The target is a bacterial Fido domain-containing protein, or possibly one domain of it: MKTIHTLTVPDMMWVNAQVCGGQQPWDYATLEEAVFNQYAHGGNHDLAGQAARFLIGFGKLRPFKMGNEATAFVGLVAFLAMNGKGLHLEDADAAAWVENLMAEQAHDGAKAKIEVILEEHGQHGHYGVPDVQGILREALATYPKAVSELKAKGHVAAIA

The starting design is a 63-residue minibinder: MNKEALKQFEFFRELWEAAEKRLQEVEKEPDDDPEVKLRIEFLKSDLEYIKGKLEELKKKIYE

This is the structural model for those sequences.
């Protein structure tokens, strides 16, 4: 059985600080729940389903004052990369893709949108252990425009 | 004294306190729910990570 690698609460706090240029106020119980949505529950070991649960849950729970959408997207990319998957998604298109996926709000719909662009990706870790910091930095470097747009607009989710 | 390490130590200490409080809250739930058990393991894993960072940073403050 292949182990599913997950991000931690500190990982996501680090991402939020990078996206926003500084650590935003956070609620730990809400953030813990949002990050916990990466985990399979019951018999669900479908990576796309776990990714969808994470992204939608993060958008609903909004554990940070600002930057939840951009933070969740970077986390999504990193979560998939830690598990050998990537998204066939260009930086120029990613913000709109995220907004459309979050507007979906239904787990099955979001899962389907992830599945159709999911692809094999080289592992970013060594010795069966992912290089989480390297993966997070690469996700930020891959999607700078998407991150900037998601942070700036935030209009999909609410007024900051 | 390394002021950057002290600032980071204070940050992780605040995070530790929040995580401990959250774990105590979750541990009050009935543990016959598989999701509750998994959440406790997740929180304990987070606490171990934070503890490691605190120990590392404590050494750096007065290097």
């Amino acid at each position: 059985m292949k182990t599913i690698h997950t991000l931690t609460v500190p990982d996501m706090m680090w991402v939020n600080a990078q996206v926003c240029g500084g650590q935003q106020p956070w609620d730990y119980a809400t953030l813990e729940e949002a990050v916990f949505n990466q985990y399979a529950h019951g018999g669900n070991h479908d990576l796309a389903g776990q990714a969808a649960r994470f992204l939608i849950g993060f958008g609903k729970l909004r554990p940070f004052k600002m930057g939840n959408e951009a933070t969740a997207f970077v986390g999504l990319v990193a979560f998939l990369a830690m598990n050998g998957k990537g998204l066939h998604l260009e930086d120029a298109d990613a913000a709109a893709w995220v907004e459309n996926l979050m507007a979906e709000q239904a787990h099955d719909g979001a899962k389907a949108k992830i599945e159709v662009i999911l692809e094999e990706h080289g592992q970013h870790g060594h010795y069966g252990v992912p290089d989480v910091q390297g993966i997070l930095r690469e996700a930020l470097a891959t999607y700078p425009k998407a991150v900037s747009e998601l942070k700036a607009k935030g209009h999909v989710a609410a007024i900051a | 004294m390394n002021k950057e390490a002290l600032k980071q130590f204070e940050f992780f200490r605040e995070l530790w306190e929040a995580a401990e409080k959250r774990l105590q809250e979750v541990e009050k739930e009935p543990d016959d729910d598989p999701e509750v058990k998994l959440r406790i393991e997740f929180l304990k894993s987070d606490l171990e990570y934070i503890k490691g960072k605190l120990e590392e940073l404590k050494k750096k403050i007065y290097e």

The site on the target combines helical residues, including Val9, Pro10, Met13, Tyr28, Glu32 and Phe36, with loop residues such as Trp26, Tyr39 and His41. The binder covers it with two helices. Every structure and outcome here comes from computation, not measurement. Each round alters the working design, the best binder so far.

## Round 1: position 18

The binder's Ala18, in the first helix, rests against the target's Tyr28. What does changing alanine 18 to leucine do? The variant ranks about the same and is set aside. Leucine reaches Trp26 as well as Tyr28, but the added contact brings no evident benefit.

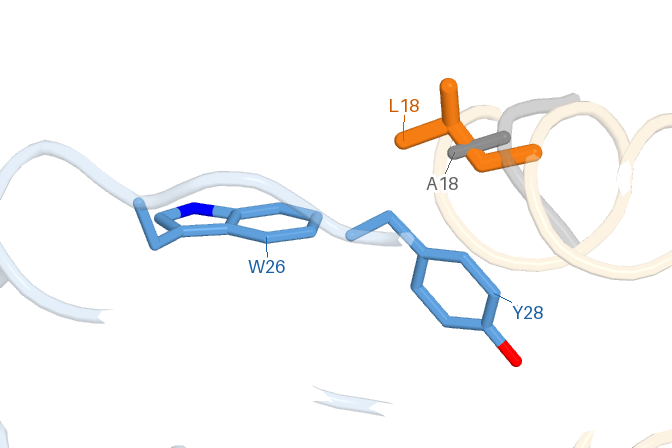
Alanine 18 to leucine beside Trp26 and Tyr28, with the old side chain gray, the new one orange and target residues blue. Only one of the repeated predictions is pictured each time, with dashes for its possible hydrogen bonds; some don't hold up in repeat predictions, and the text doesn't count them.

## Round 2: position 13

Arg13, in the binder's first helix, has no lasting contact with the target. Does arginine 13 to methionine matter? The ranking is essentially unchanged, so arginine stays. Methionine also makes no stable contact, which probably explains the indifference.

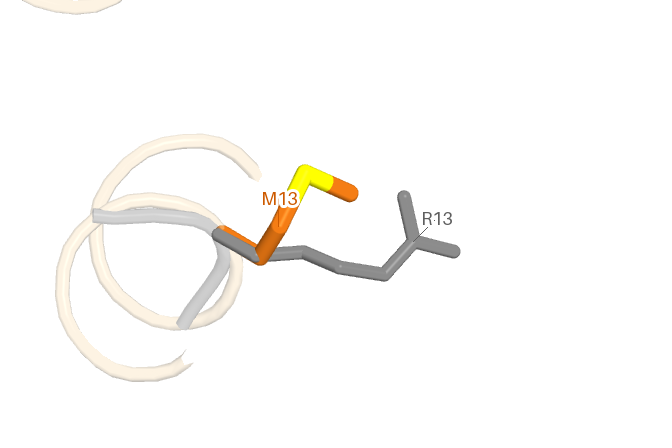
Arginine 13 to methionine, with no target residue close enough to draw.

## Round 3: positions 19 and 39

The binder's Ala19 sits against the target's Tyr28, while Arg39, in the second helix, lies on Phe36 and forms a salt bridge with Glu32. How does alanine 19 to leucine fare alongside arginine 39 to lysine? The pair ranks far worse and is dropped. No reliable binding arrangement emerges. Leucine may crowd Tyr28, or lysine may be a poor stand-in for arginine's flat, charged tip.

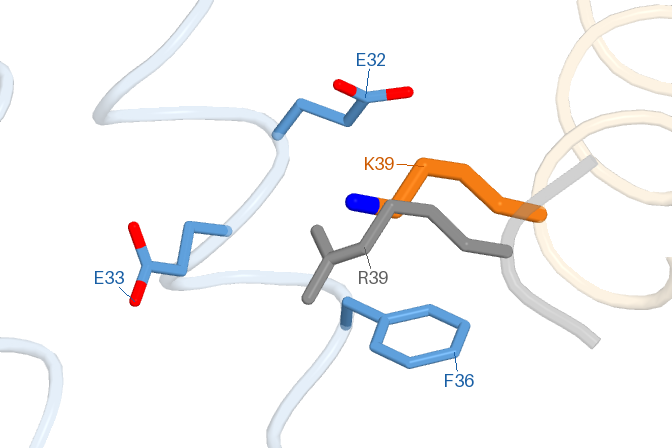
Arginine 39 to lysine near the target's Glu32, Glu33 and Phe36.

## Round 4: positions 31 and 38

Asp31, in the binder's loop, makes no regular target contact, while Leu38 lies against the target's Phe36 and Tyr39. What follows from aspartate 31 to leucine with leucine 38 to alanine? The ranking holds level, and neither is kept. Leu31 stays off the target and Ala38 still meets both rings, suggesting that position 38 can manage with less bulk.

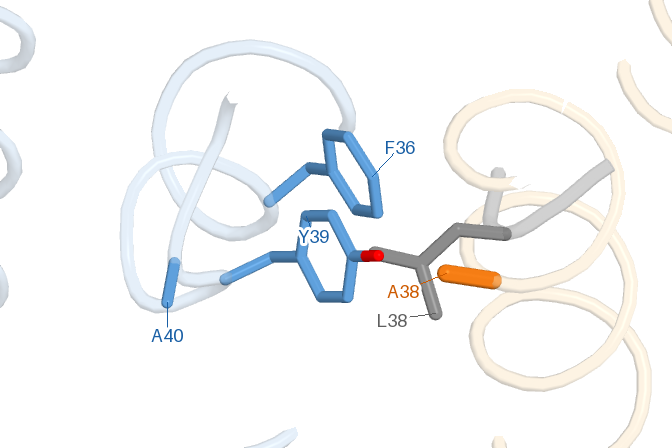
Leucine 38 to alanine near the target's Phe36, Tyr39 and Ala40.

## Round 5: positions 18 and 43

The binder's Ala18 touches the target's Tyr28, and Leu43 touches Glu32. What about alanine 18 to aspartate with leucine 43 to isoleucine? Together they are predicted to stabilize the complex, and the variant becomes the working design.

Asp18 keeps the Tyr28 contact and hydrogen-bonds to Trp26, whose ring NH suits a carboxylate. Ile43 remains on Glu32. Elsewhere, the binder's Phe11 reaches Trp26, and Asp46 hydrogen-bonds to the backbone of Val9 and touches Pro10, which Leu15 leaves. The new hydrogen bonds plausibly help, but neither substitution can take sole credit.

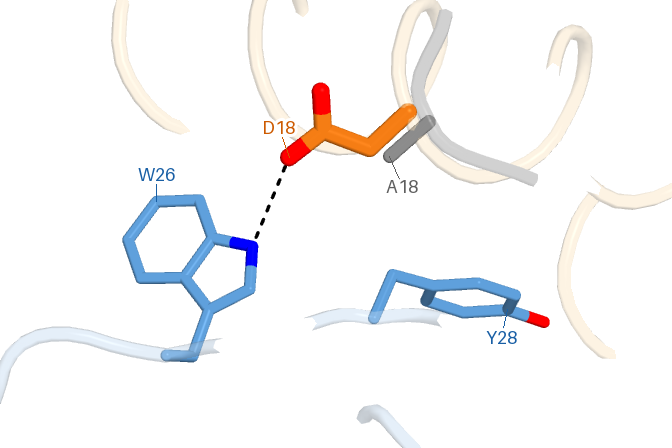
Alanine 18 to aspartate beside the target's Trp26 and Tyr28.

## Round 6: position 38

The binder's Leu38 now leans on the target's Phe36. How does leucine 38 to methionine compare? It ranks worse, so leucine remains. Methionine touches both Phe36 and Tyr39, so lost contact is not the explanation. Its longer, more flexible chain may be costlier to hold in place.

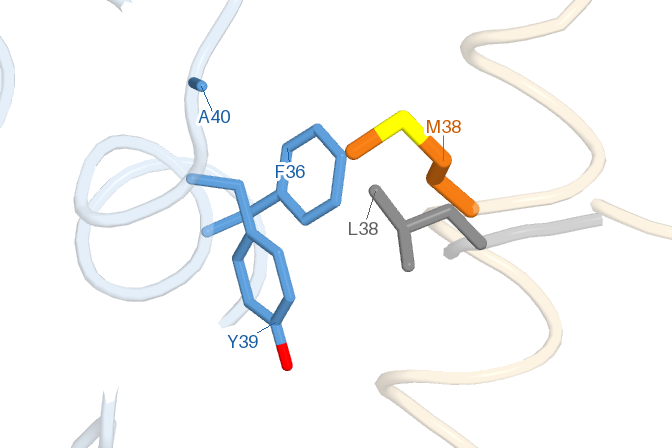
Leucine 38 to methionine near the target's Phe36, Tyr39 and Ala40.

## Round 7: positions 35 and 43

In the binder's second helix, Glu35 meets the target's Phe36, and Ile43 meets Glu32. What happens with glutamate 35 to leucine and isoleucine 43 to tyrosine? By the model, this variant is far less likely to bind, and it is discarded. It has no dependable placement on the target. Tyrosine may be too large for position 43, though the lost charge at 35 could also matter.

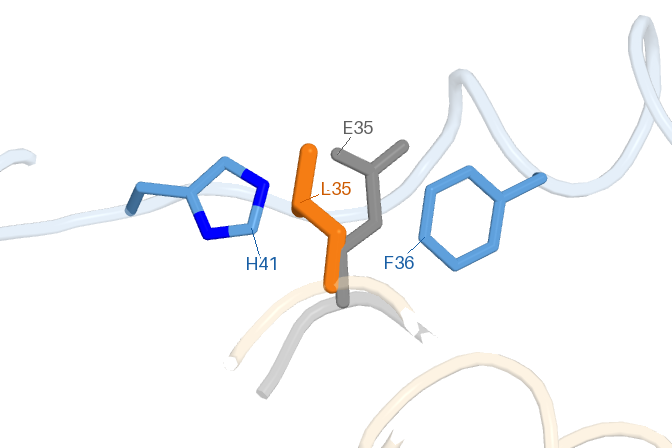
Glutamate 35 to leucine near the target's Phe36 and His41.

## Round 8: positions 39 and 45

The binder's Arg39 pairs with the target's Glu32 and covers Phe36, while Ser45 only grazes Thr8. What comes of arginine 39 to leucine plus serine 45 to asparagine? The ranking is far worse, and both are left behind. The model cannot place this binder with confidence. Leucine cannot form the salt bridge, a plausible cause, although asparagine may share the blame.

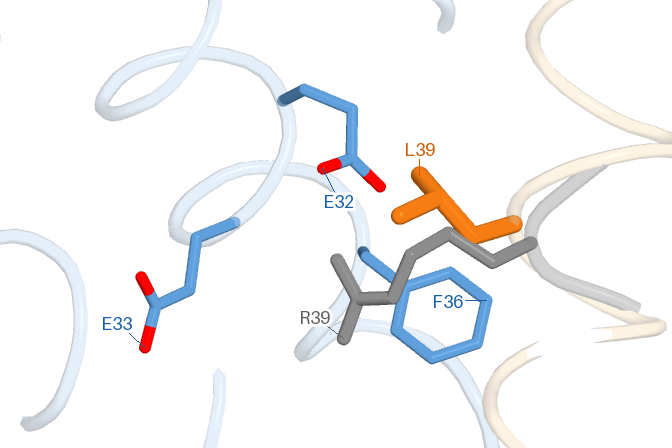
Arginine 39 to leucine, laid onto the earlier design's pose, near the target's Glu32, Glu33 and Phe36.

## Round 9: position 19

The binder's Ala19 presents a methyl group to the target's Tyr28. What does alanine 19 to threonine do on its own? It is predicted to destabilize the complex severely, so alanine stays. No trustworthy pose is found. The space beside the ring seems too tight for a branched side chain, which would also fit round 3.

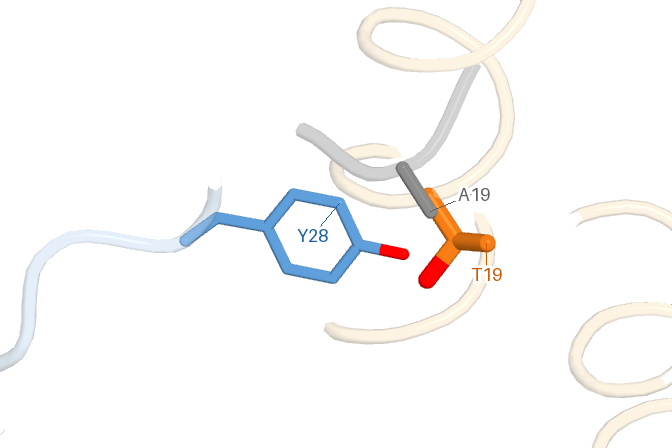
Alanine 19 to threonine beside the target's Tyr28.

## Round 10: positions 11 and 49

The binder's Phe11 nestles against the target's Met13, Gln23 and Trp26, and Tyr49 rests on Pro10. How do phenylalanine 11 to tryptophan and tyrosine 49 to phenylalanine fare? The pair ranks worse and is not adopted. Phe49 keeps Pro10, but Trp11 loses Met13. The binder's Glu14 and Asp18 also let go of Trp26, and Asp46 of Pro10. The larger ring may disturb its neighbors, though the missing tyrosine hydroxyl could contribute.

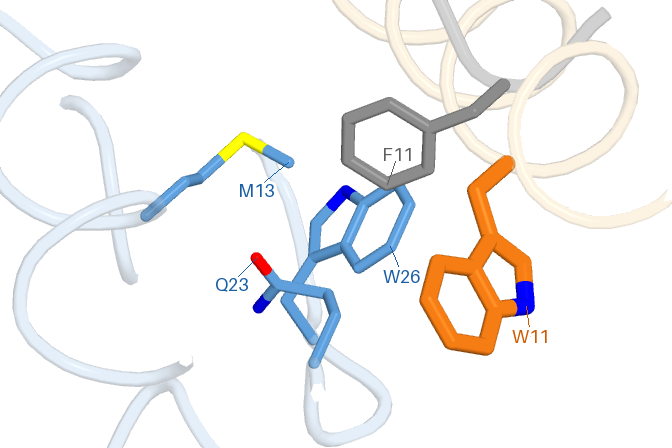
Phenylalanine 11 to tryptophan near the target's Met13, Gln23 and Trp26.

## Round 11: position 34

Pro34, early in the binder's second helix, has no persistent target contact. What is the effect of proline 34 to glutamate? The variant ranks better and takes over as the working design. Glu34 makes no stable contact either, so contacts do not explain the gain. Glutamate often suits the start of a helix, and may help the binder's own fold.

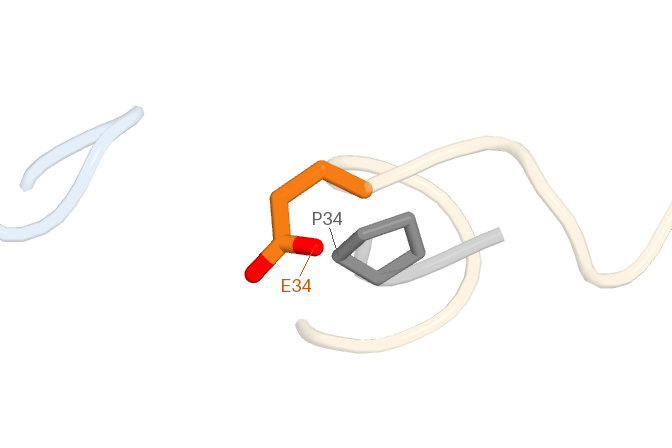
Proline 34 to glutamate, with no target residue close enough to draw.

## Round 12: positions 22 and 49

The binder's Arg22 lies along the target's Tyr28 and Ala29 and forms a salt bridge with Glu32, while Tyr49 covers Pro10. Where do arginine 22 to glutamate and tyrosine 49 to arginine lead? Predicted binding becomes far less likely, and the pair is rejected. No convincing complex forms in the model. Glu22 would probably repel Glu32, and Arg49 gives up a ring suited to proline, so either could be responsible.

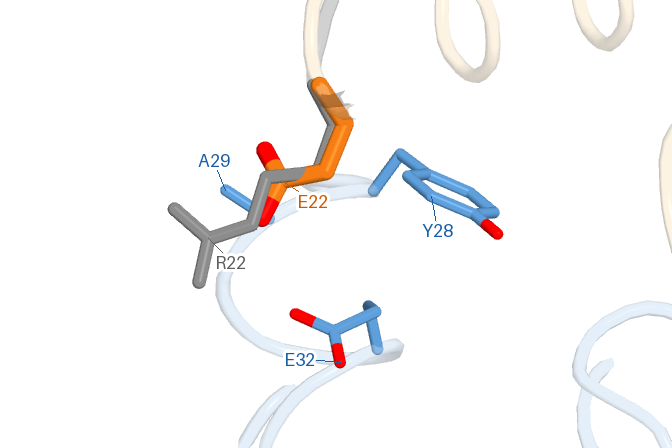
Arginine 22 to glutamate, laid onto the earlier design's pose, near the target's Tyr28, Ala29 and Glu32.

## Round 13: position 19

With the binder's Ala19 still against the target's Tyr28, what does alanine 19 to glycine bring? It ranks far worse and is not kept. Glycine scarcely reaches the ring. The binder's Leu15 now touches Tyr28, but Asp46 loses its packing and hydrogen bond there, and Asp18 its bond to Trp26. Alanine's methyl probably fills a small gap exactly, while also favoring the helix.

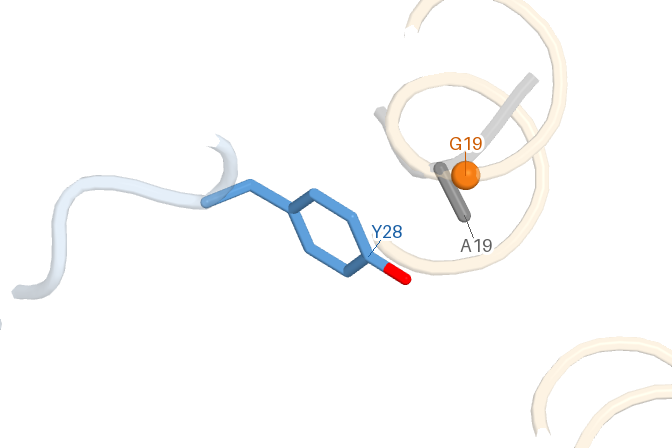
Alanine 19 to glycine beside the target's Tyr28.

## Round 14: position 19

The working design now carries Glu34, and its Ala19 still touches the target's Tyr28. How does alanine 19 to threonine fare in this setting? Again it ranks far worse and is dropped. The pose is once more uncertain, consistent with too little room for threonine.

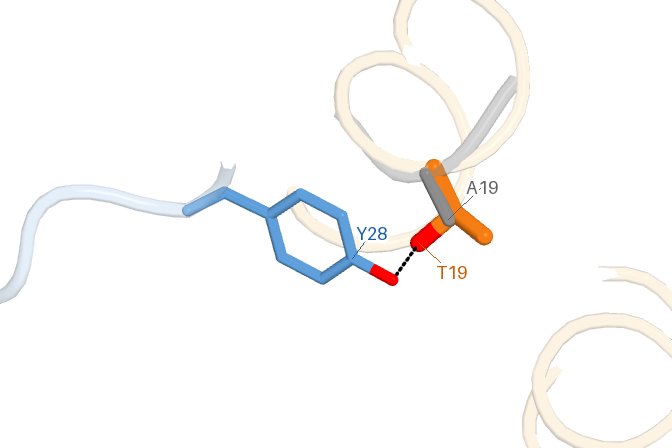
Alanine 19 to threonine next to the target's Tyr28.

## Round 15: positions 14 and 35

The binder's Glu14 touches the target's Trp26, and Glu35 touches Phe36 and His41. What results from glutamate 14 to arginine with glutamate 35 to aspartate? They are predicted to destabilize the complex, so both glutamates remain. Arg14 stays on Trp26, while the shorter Asp35 hydrogen-bonds to His41 but loses Phe36. The binder's Leu15 gains Tyr28, Asp46 stops packing against it, and Asp18 loses its bond to Trp26. The losses may outweigh the gains.

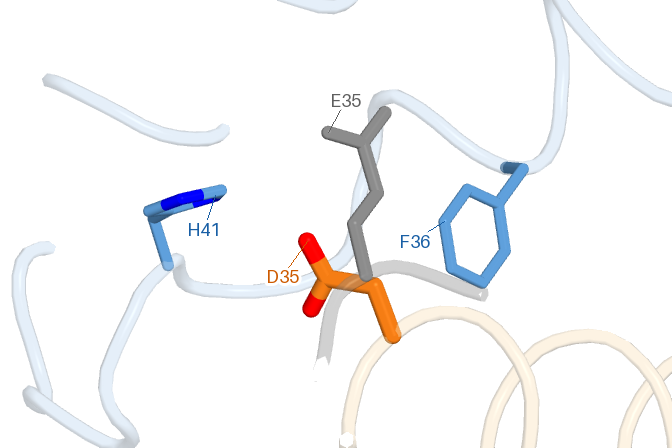
Glutamate 35 to aspartate near the target's Phe36 and His41.

## Round 16: position 45

Ser45, in the binder's second helix, now has no consistent target contact. Does serine 45 to glycine make a difference? By the model, the variant is more likely to bind, and it becomes the working design. Glycine makes no stable contact itself, but the binder's Ile43 now reaches the target's Tyr28. Removing the side chain may let the helix settle a little differently.

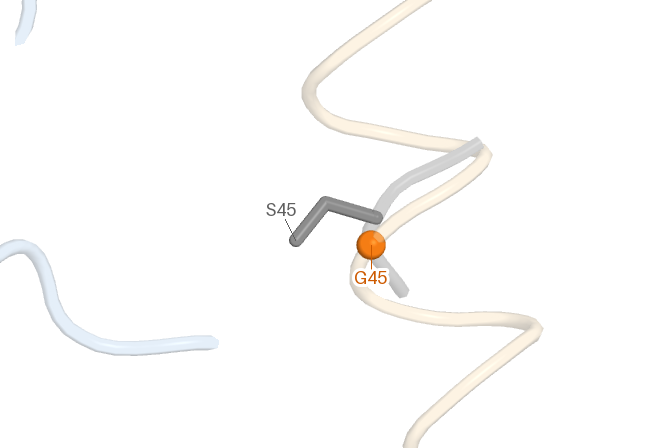
Serine 45 to glycine, with no target residue close enough to draw.

## Round 17: positions 19 and 63

The binder's Ala19 rests on the target's Tyr28, while the terminal Glu63 has no regular target contact. What about alanine 19 to glycine with glutamate 63 to alanine? The variant ranks far worse and is set aside. Ala63 stays off the target, and Gly19 only brushes Tyr28. The binder's Leu15 gains that ring, but Ile43 and Asp46 lose it. Given round 13, glycine is the likely cause.

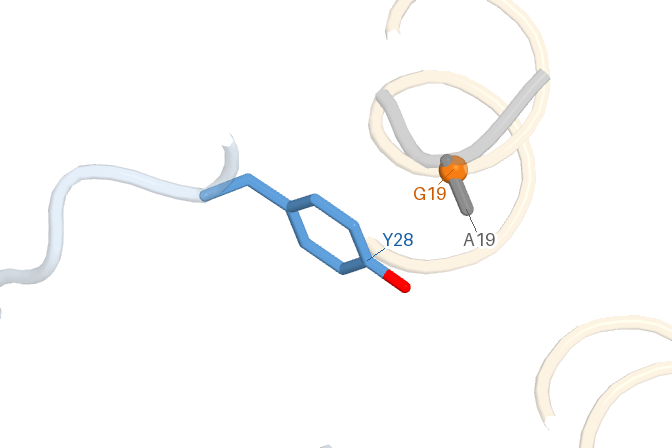
Alanine 19 to glycine against the target's Tyr28.

## What this target wants

The best design overall comes from round 16 and carries Asp18, Glu34, Ile43 and Gly45: MNKEALKQFEFFRELWEDAEKRLQEVEKEPDDDEEVKLRIEFIKGDLEYIKGKLEELKKKIYE

It ranks far better than the start, and its predicted interface is confident.

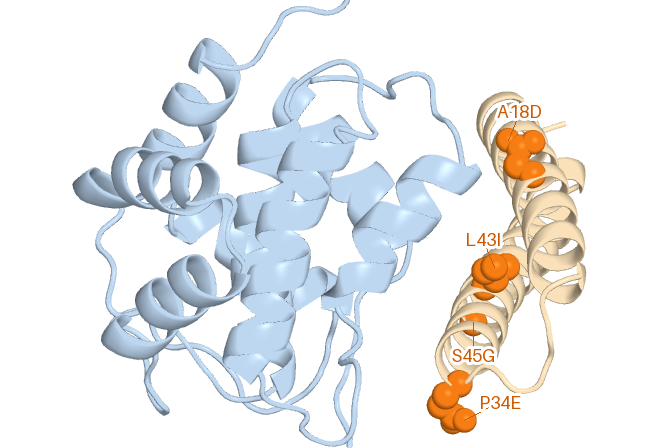
The final complex, with the target pale blue, the binder pale orange and side chains that differ from the start as orange spheres.

The predictions favor a close fit around the target's Tyr28, with alanine at binder position 19 and Ile43 alongside. Asp18 hydrogen-bonds to the target's Trp26, and Asp46 to Tyr28 and the backbone of Val9. The target's Glu32 appears to want positive partners, here Arg22 and Arg39, though neither was changed alone.

Nonpolar side chains supply much of the rest. The binder's Phe11 and Leu15 cover Met13 and Trp26, Leu38 and Phe42 cover Phe36 and Tyr39, and Tyr49 covers Pro10. Phe42, Leu15 and Asp46 were never substituted, so their roles rest on modelled contacts. The predictions also favor Glu34 and Gly45, apparently for indirect reasons.

Above all, the predictions argue against anything larger or smaller than alanine at 19. They also disfavor methionine at 38 and, on evidence from paired substitutions only, removing either arginine, enlarging the side chain at 11 or 43, or shortening Glu35.